A protein surface built mostly from helices poses a mixed chemical problem: a binder has to cover exposed hydrophobic side chains while accommodating the histidines, amides and charges scattered among them. Here that surface belonged to a DinB-like domain-containing protein from Cytophagales, and the binder was a 67-residue minibinder with three helices. All structures and binding effects described here came from computation, not from measurement.

Target sequence: MTTELITQLWQFNQGAASGAIRKLTPENFRNRLTPETASAGFVALHSAEIMHRLATMLFGRELGIELQAVGGVSDDGKLLDLAAVKQLVEDSYAMIADHIQQTSDTQWAERVQSPFGEVSRLQLLTFLMHHNSYHAGQIAQAIKKGKEFAL

Starting binder: MSFFSRSQSLLIDFVDAVSDGDMDAAEDIAEQAISLYQDAYEYALYELPPDEKDEEFEKLLKKVGFY

Predicted starting complex, target first:
């Protein structure tokens, strides 16, 4: 029951973000709203990396990737592999969906450690859903209203 | 209220309903959250999501290192 509702919420969270991610192209993924803000591609990488970082706290998973866009790291214009970033986003959503399916209803109330202190597993997952939606909006804005800057 | 602030509020209410064992409320809230995500998905396909900055959420993200 609970896991079924959470599965539906996760699937629709992915649907909302996927539109923005699919609009990333070689021509626009370096777009940013200002020289000081992150590019659309960097925000997409950041979103995927946070999914992996939070999966360690949510599900006890090993990190398995190197974090390049987490911890207050500035986007200095370092070249990104757009196809790899898109693939990582898809793989991150699928990885979390698989863990949700393996989580029993009673486990959602269990406490886990997080950047906010001790919270329930469900509370941390809902933060991740919100984080994904927020950054999907940033990506869409950078694509439509942004431009590439010489840094 | 922005889409992101609305989604956060609904997800908090969902957590509370589940924690209270009020599964009828949890299902109703989940349907509202699904509708909100569906609206955002339609905007991402055909229009941009609302260009609104959630200043409280951004402060939180910077505080915890997620920005």
């Amino acid at each position: 029951m609970t896991t079924e509702l959470i599965t539906q919420l996760w699937q629709f969270n992915q649907g909302a973000a996927s539109g923005a991610i699919r609009k990333l192209t070689p021509e626009n993924f370096r777009n940013r709203l200002t020289p000081e803000t992150a590019s659309a591609g960097f925000v997409a990488l950041h979103s995927a990396e946070i999914m992996h970082r939070l999966a360690t706290m949510l599900f006890g998973r090993e990190l398995g990737i190197e974090l390049q866009a987490v911890g207050g790291v500035s986007d200095d214009g370092k070249l990104l592999d757009l196809a790899a970033v898109k693939q990582l986003v898809e793989d991150s959503y699928a990885m979390i969906a698989d863990h949700i399916q393996q989580t029993s209803d009673t486990q959602w109330a269990e406490r886990v450690q997080s950047p906010f202190g001790e919270v329930s597993r469900l509370q941390l997952l809902t933060f991740l859903m919100h984080h994904n939606s927020y950054h999907a909006g940033q990506i869409a804005q950078a694509i439509k209203k942004g431009k590439e800057f010489a840094l | 209220m922005s889409f992101f602030s609305r989604s956060q509020s609904l997800l908090i209410d969902f957590v509370d309903a589940v924690s209270d064992g009020d599964m009828d409320a949890a299902e109703d809230i989940a349907e509202q959250a699904i509708s909100l995500y569906q609206d955002a998905y339609e905007y991402a396909l055909y229009e941009l999501p609302p260009d609104e900055k959630d200043e409280e959420f951004e402060k939180l993200l910077k505080k915890v290192g997620f920005y």

Each candidate was made by mutating the running best, initially the starting binder, and was compared with it.

The first candidate, Phe4 to Leu with Glu58 to Ala, ranked lower. In helix 1, Phe4 had rested against target Ser133 and Tyr134, while Glu58 in helix 3 had hydrogen-bonded to the same tyrosine. No reliable pose emerged, but both mutations plausibly loosened the hold around that ring.

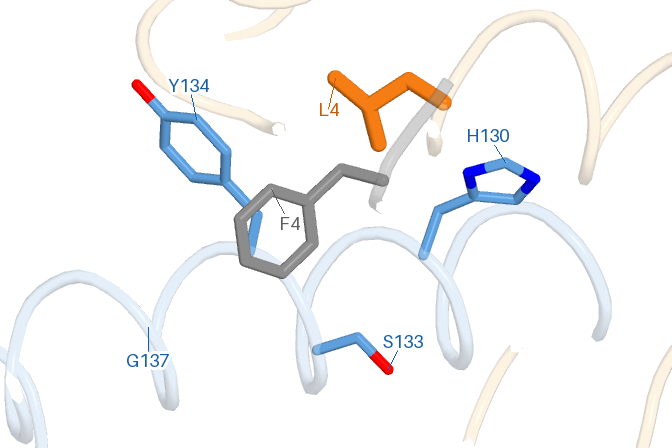
Phe4 to Leu near target His130, Ser133, Tyr134 and Gly137, with the old side chain gray, the new one orange and target residues blue. In every panel, a dashed line is a polar contact in that particular model; the text follows the consensus of the predictions, so the two can differ.

Tyr37 to Leu with Leu48 to Phe was predicted to diminish binding. Tyr37 in helix 2 had covered target Phe12 and Asn13, whereas loop residue Leu48 only grazed target Gln141. Losing the aromatic face at 37 was a possible cause, although the candidate could not be placed with confidence.

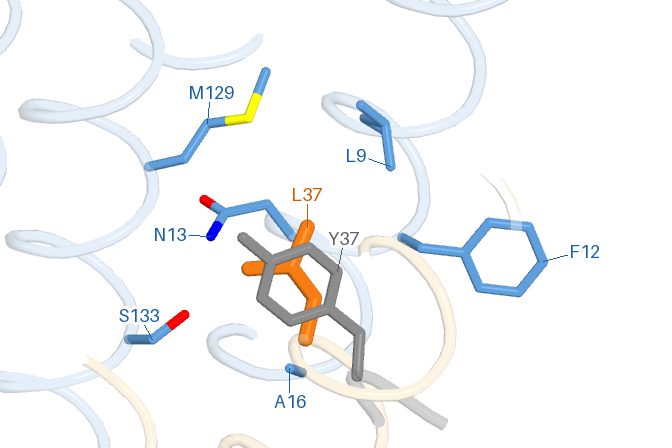
Tyr37 to Leu, overlaid on the earlier pose, near target Phe12, Asn13 and Ala16.

With Gln8 to Tyr and Pro50 to Phe, predicted affinity was far higher. Tyr8 in helix 1 lay against target His130, as the glutamine had, but offered a broader, flatter surface. In the loop, Pro50 had scarcely reached target Gln141; Phe50 made a backbone hydrogen bond to it and settled over target Gly137. A glycine leaves room for a ring on a helix surface, which may explain the fit. Elsewhere, binder Tyr37 gained a hydrogen bond to target Asn13. Neither mutation could be credited alone, and both entered the running best.

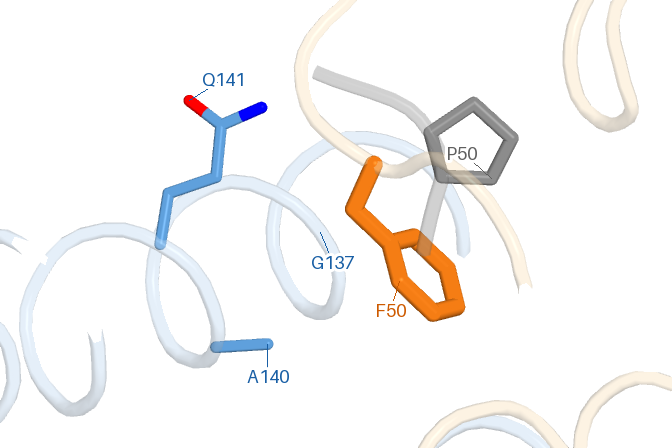
Pro50 to Phe beside target Gly137, Ala140 and Gln141.

Glu27 to Gln with Tyr67 to Phe was predicted to be tolerated, ranking about the same. Position 27 in helix 2 touched target Leu5 with or without its charge. At the binder's tail, removing the hydroxyl exchanged a hydrogen bond to target Gln138 for packing against target His46 and His135, apparently an even trade. Neither mutation was kept.

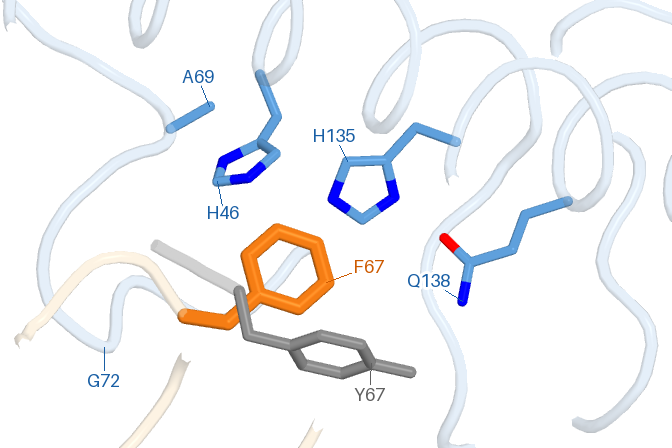
Tyr67 to Phe among target His46, Gly72, His135 and Gln138.

Phe3 to Leu and Ala40 to Thr made the modelled interaction much weaker. Position 3 in helix 1 lost a marginal contact with target Ser133, while Thr40 in helix 2 pressed on target Ala16, which alanine had only brushed. A branched, polar side chain may have fitted poorly there, but these small contact changes did not explain so large a drop.

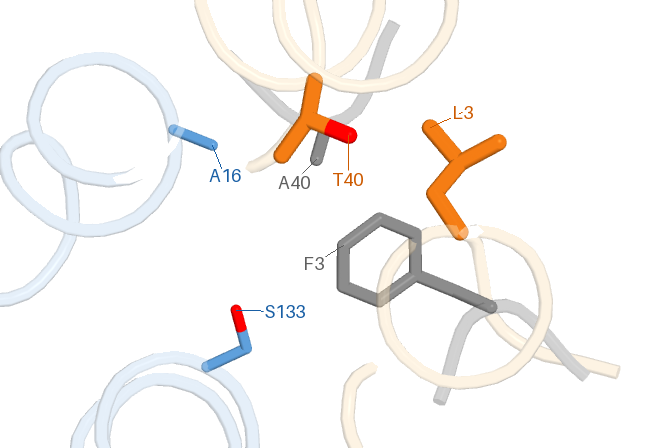
Ala40 to Thr and Phe3 to Leu, with target Ala16 and Ser133.

The candidate carrying Glu27 to Asp and Leu61 to Val ranked far lower. Glu27 had leaned on target Leu5, and Leu61 in helix 3 on target Phe127 and His131. Each replacement was one carbon shorter and may have fallen short of its partners, though there was no dependable pose to check.

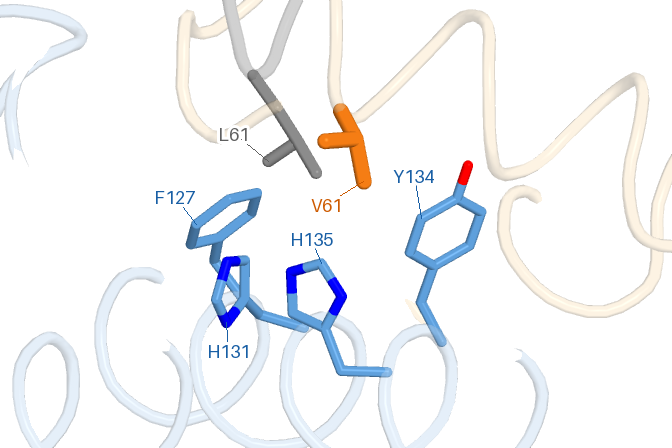
Leu61 to Val facing target Phe127, His131, Tyr134 and His135.

Phe4 to Arg together with Tyr8 to Ser was predicted to be very damaging. These two helix 1 rings had covered target His130, Ser133 and Tyr134. The new arrangement was uncertain, but a flexible cation and a small hydroxyl group were probably poor substitutes for two flat surfaces.

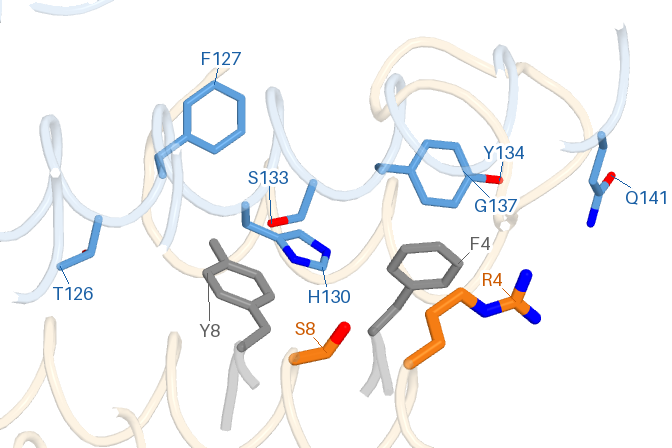
Phe4 to Arg and Tyr8 to Ser, overlaid on the earlier pose, near target His130, Ser133 and Tyr134.

Predicted affinity was much lower after Ile34 to Val and Ala40 to Val, both in helix 2. Ile34 had contacted target Gln8 and Phe12, and Ala40 sat close to target Ala16. Trimming Ile34 may have cost packing, while Val40, like threonine earlier, brought a beta-branched side chain that suits helices less well than alanine. No trustworthy pose distinguished these explanations.

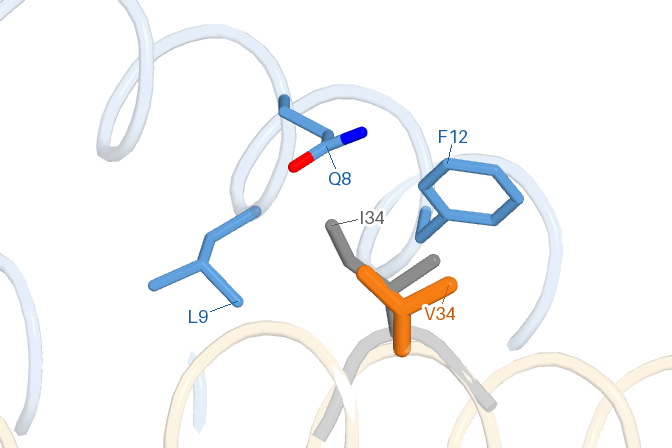
Ile34 to Val beside target Gln8, Leu9 and Phe12.

Tyr8 to Gln with Val15 to Lys was predicted to diminish binding sharply. Tyr8 had lain on target His130, and Val15, further along helix 1, had nestled among target Leu122, Gln123 and Thr126. The binder no longer had a clear placement. Since the starting binder had found a pose with Gln8, the long, charged lysine in a compact site was the likelier reason.

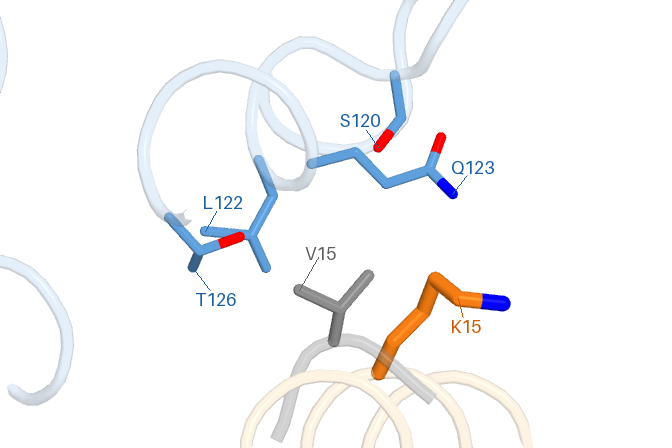
Val15 to Lys, overlaid on the earlier pose, near target Leu122, Gln123 and Thr126.

Next, Leu11 to Thr with Ala33 to Tyr ranked far lower. Leu11 in helix 1 had bridged target Thr126 and Met129, while Ala33 in helix 2 just reached target Leu9. Threonine could have removed hydrophobic contact and tyrosine could have crowded the interface, but the complex was too uncertain to tell.

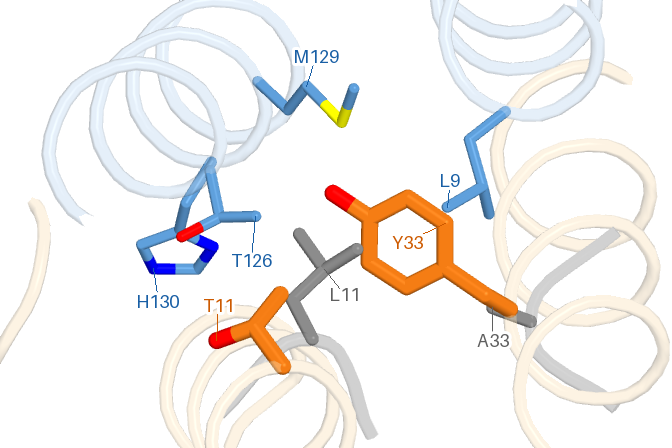
Leu11 to Thr and Ala33 to Tyr, overlaid on the earlier pose, near target Leu9, Thr126 and Met129.

After Ala30 to Leu and Tyr67 to Asp, the modelled interaction became far weaker. Ala30 in helix 2 had fitted against target Leu9; leucine instead met target Thr2, Leu5 and Ile6, and the pose shifted. Asp67 hydrogen-bonded to the backbone of target Gly72 rather than to Gln138, and binder Phe50 lost its bond to target Gln141. Extra bulk at 30 may have levered the binder out of place, although the tail could also have contributed.

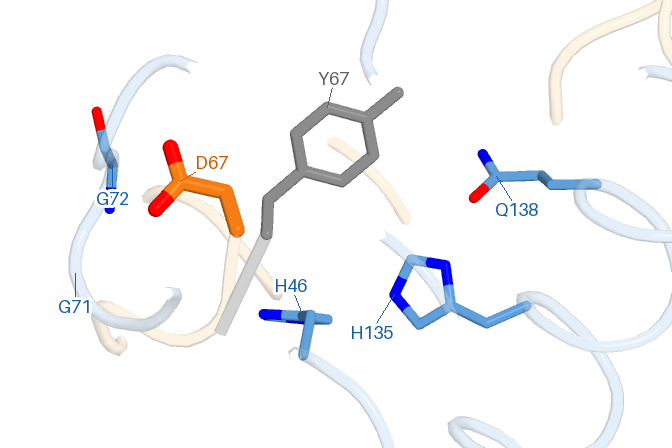
Tyr67 to Asp near target Gly71, Gly72 and Gln138.

Pairing Leu11 to Val with Tyr67 to Asp gave a much lower predicted affinity. The contacts at stake were those of Leu11 with target Thr126 and Met129, and of Tyr67 with target Gln138. Asp67 had previously allowed a pose, whereas both candidates that shortened Leu11 lacked a credible one, suggesting that leucine's reach mattered.

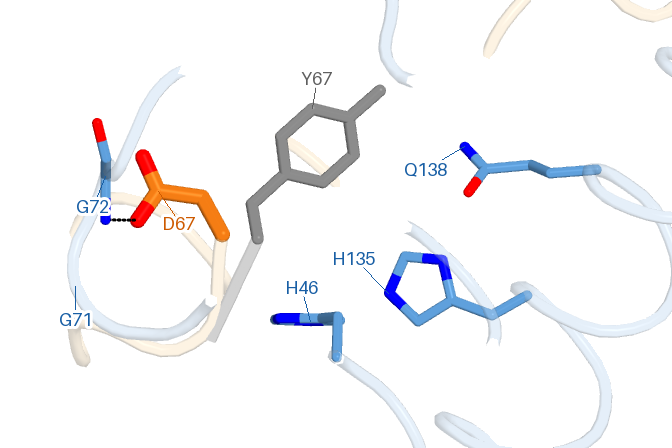
Tyr67 to Asp with target His46, Gly72, His135 and Gln138.

Met23 to Phe and Tyr37 to Ile, both in helix 2, were predicted to be strongly damaging. Met23 had touched target Thr2, and Tyr37 had spread across target Phe12, Asn13 and Ala16. Although the geometry was unresolved, the result echoed the earlier leucine at 37 and hinted that an aliphatic side chain could not replace the ring.

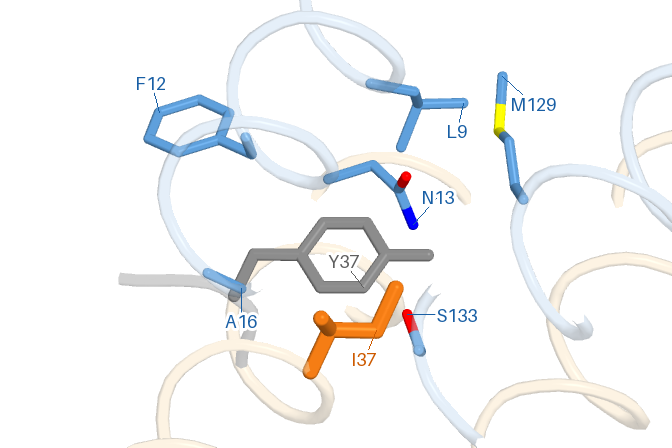
Tyr37 to Ile near target Phe12, Asn13 and Ala16.

Ala44 to Glu with Leu61 to Ile was predicted to boost binding greatly. Loop residue Ala44 had made no lasting contact, but glutamate formed a salt bridge with target Lys23, and binder Glu47 gained one to the same lysine. Ile61 retained target Phe127 and His131 and added Tyr134, a ring that binder Phe50 also picked up as binder Asp54 let go. Charge pairing and closer hydrophobic fit may both have helped, and branching alone now seemed an unlikely objection to the earlier Val61. Both mutations joined the running best.

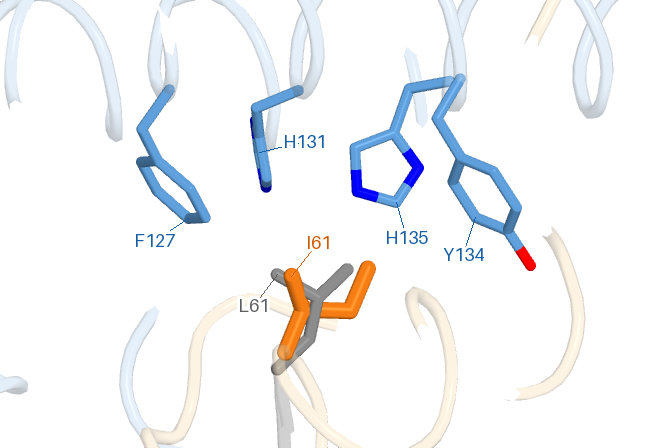
Leu61 to Ile facing target Phe127, His131, Tyr134 and His135.

Tyr37 to Phe with Leu60 to Phe left predicted affinity essentially unchanged. Phe37 still covered target Phe12, Asn13 and Ala16 without the hydrogen bond to Asn13, suggesting that the ring mattered more than its hydroxyl. However, Phe60 in helix 3 reached target Phe127 as well as Phe116, which could have offset a loss. The running best stayed as it was.

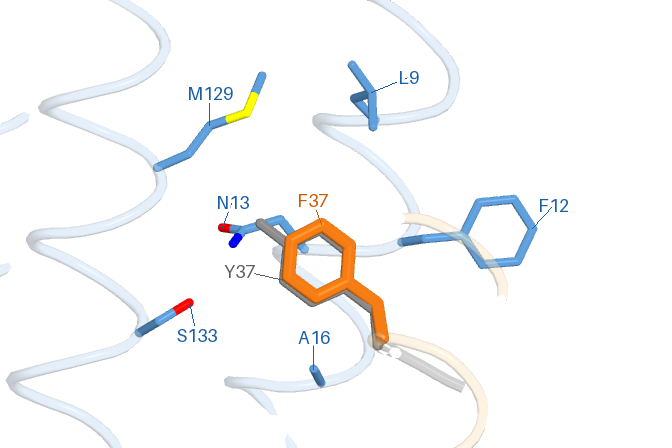
Tyr37 to Phe near target Phe12, Asn13 and Ala16.

The combination of Tyr37 to Ile and Tyr46 to Ser ranked far lower. Ile37 held only target Phe12, giving up Asn13 and Ala16. In the loop, Ser46 kept the contact with target Ala140 and added one with Lys144 and a backbone hydrogen bond to Lys145. Meanwhile, binder Tyr41 lost its hydrogen bond to target Arg22, and binder Glu47 its links to target Lys23 and Gln141. These losses apparently outweighed the gains.

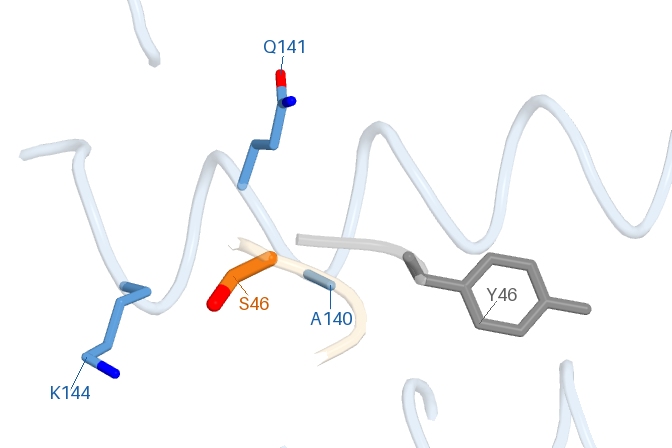
Tyr46 to Ser, with the old binder overlaid on the new pose, near target Ala140, Gln141 and Lys144.

The best design overall carried Gln8 to Tyr, Ala44 to Glu, Pro50 to Phe and Leu61 to Ile. It ranked far higher than the start, and its interface was predicted with confidence.

Final binder: MSFFSRSYSLLIDFVDAVSDGDMDAAEDIAEQAISLYQDAYEYELYELPFDEKDEEFEKLIKKVGFY

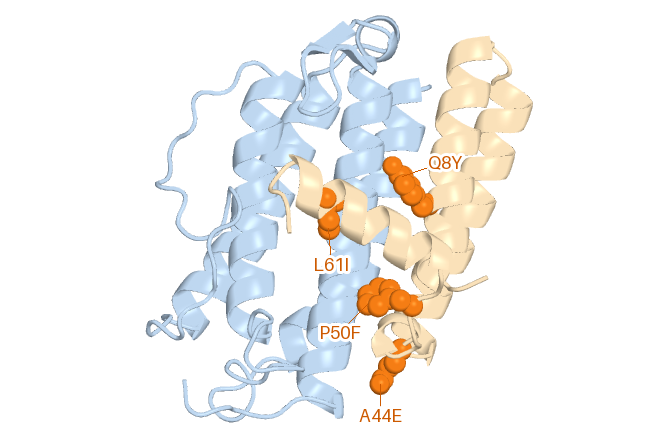
The final complex, with the target pale blue, the binder pale orange and side chains that differ from the start as orange spheres.

For this target, the predictions favored broad hydrophobic and aromatic coverage with acidic residues beside the lysines, though paired mutations left each individual preference an inference. On binder helix 1, that meant rings at 4 and 8 against target Ser133 and His130, leucine at 11 reaching target Thr126 and Met129, and a compact nonpolar residue at 15. On helix 2, it meant isoleucine at 34 and an aromatic ring at 37 over target Phe12, with alanines at 30, 33 and 40.

In the binder's loop, the favored residues were glutamates at 44 and 47 near target Lys23 and phenylalanine at 50 over target Gly137. Beyond the loop, they were isoleucine at 61 against target Phe127, His131 and Tyr134, and a ring at 67. Binder Phe14, Tyr41 and Phe66 also made extensive contacts but were never varied. The predictions disfavored candidates that shortened the hydrophobic contacts, enlarged those helix 2 alanines, removed the ring at 37, or put a charge at 4, 15 or 67.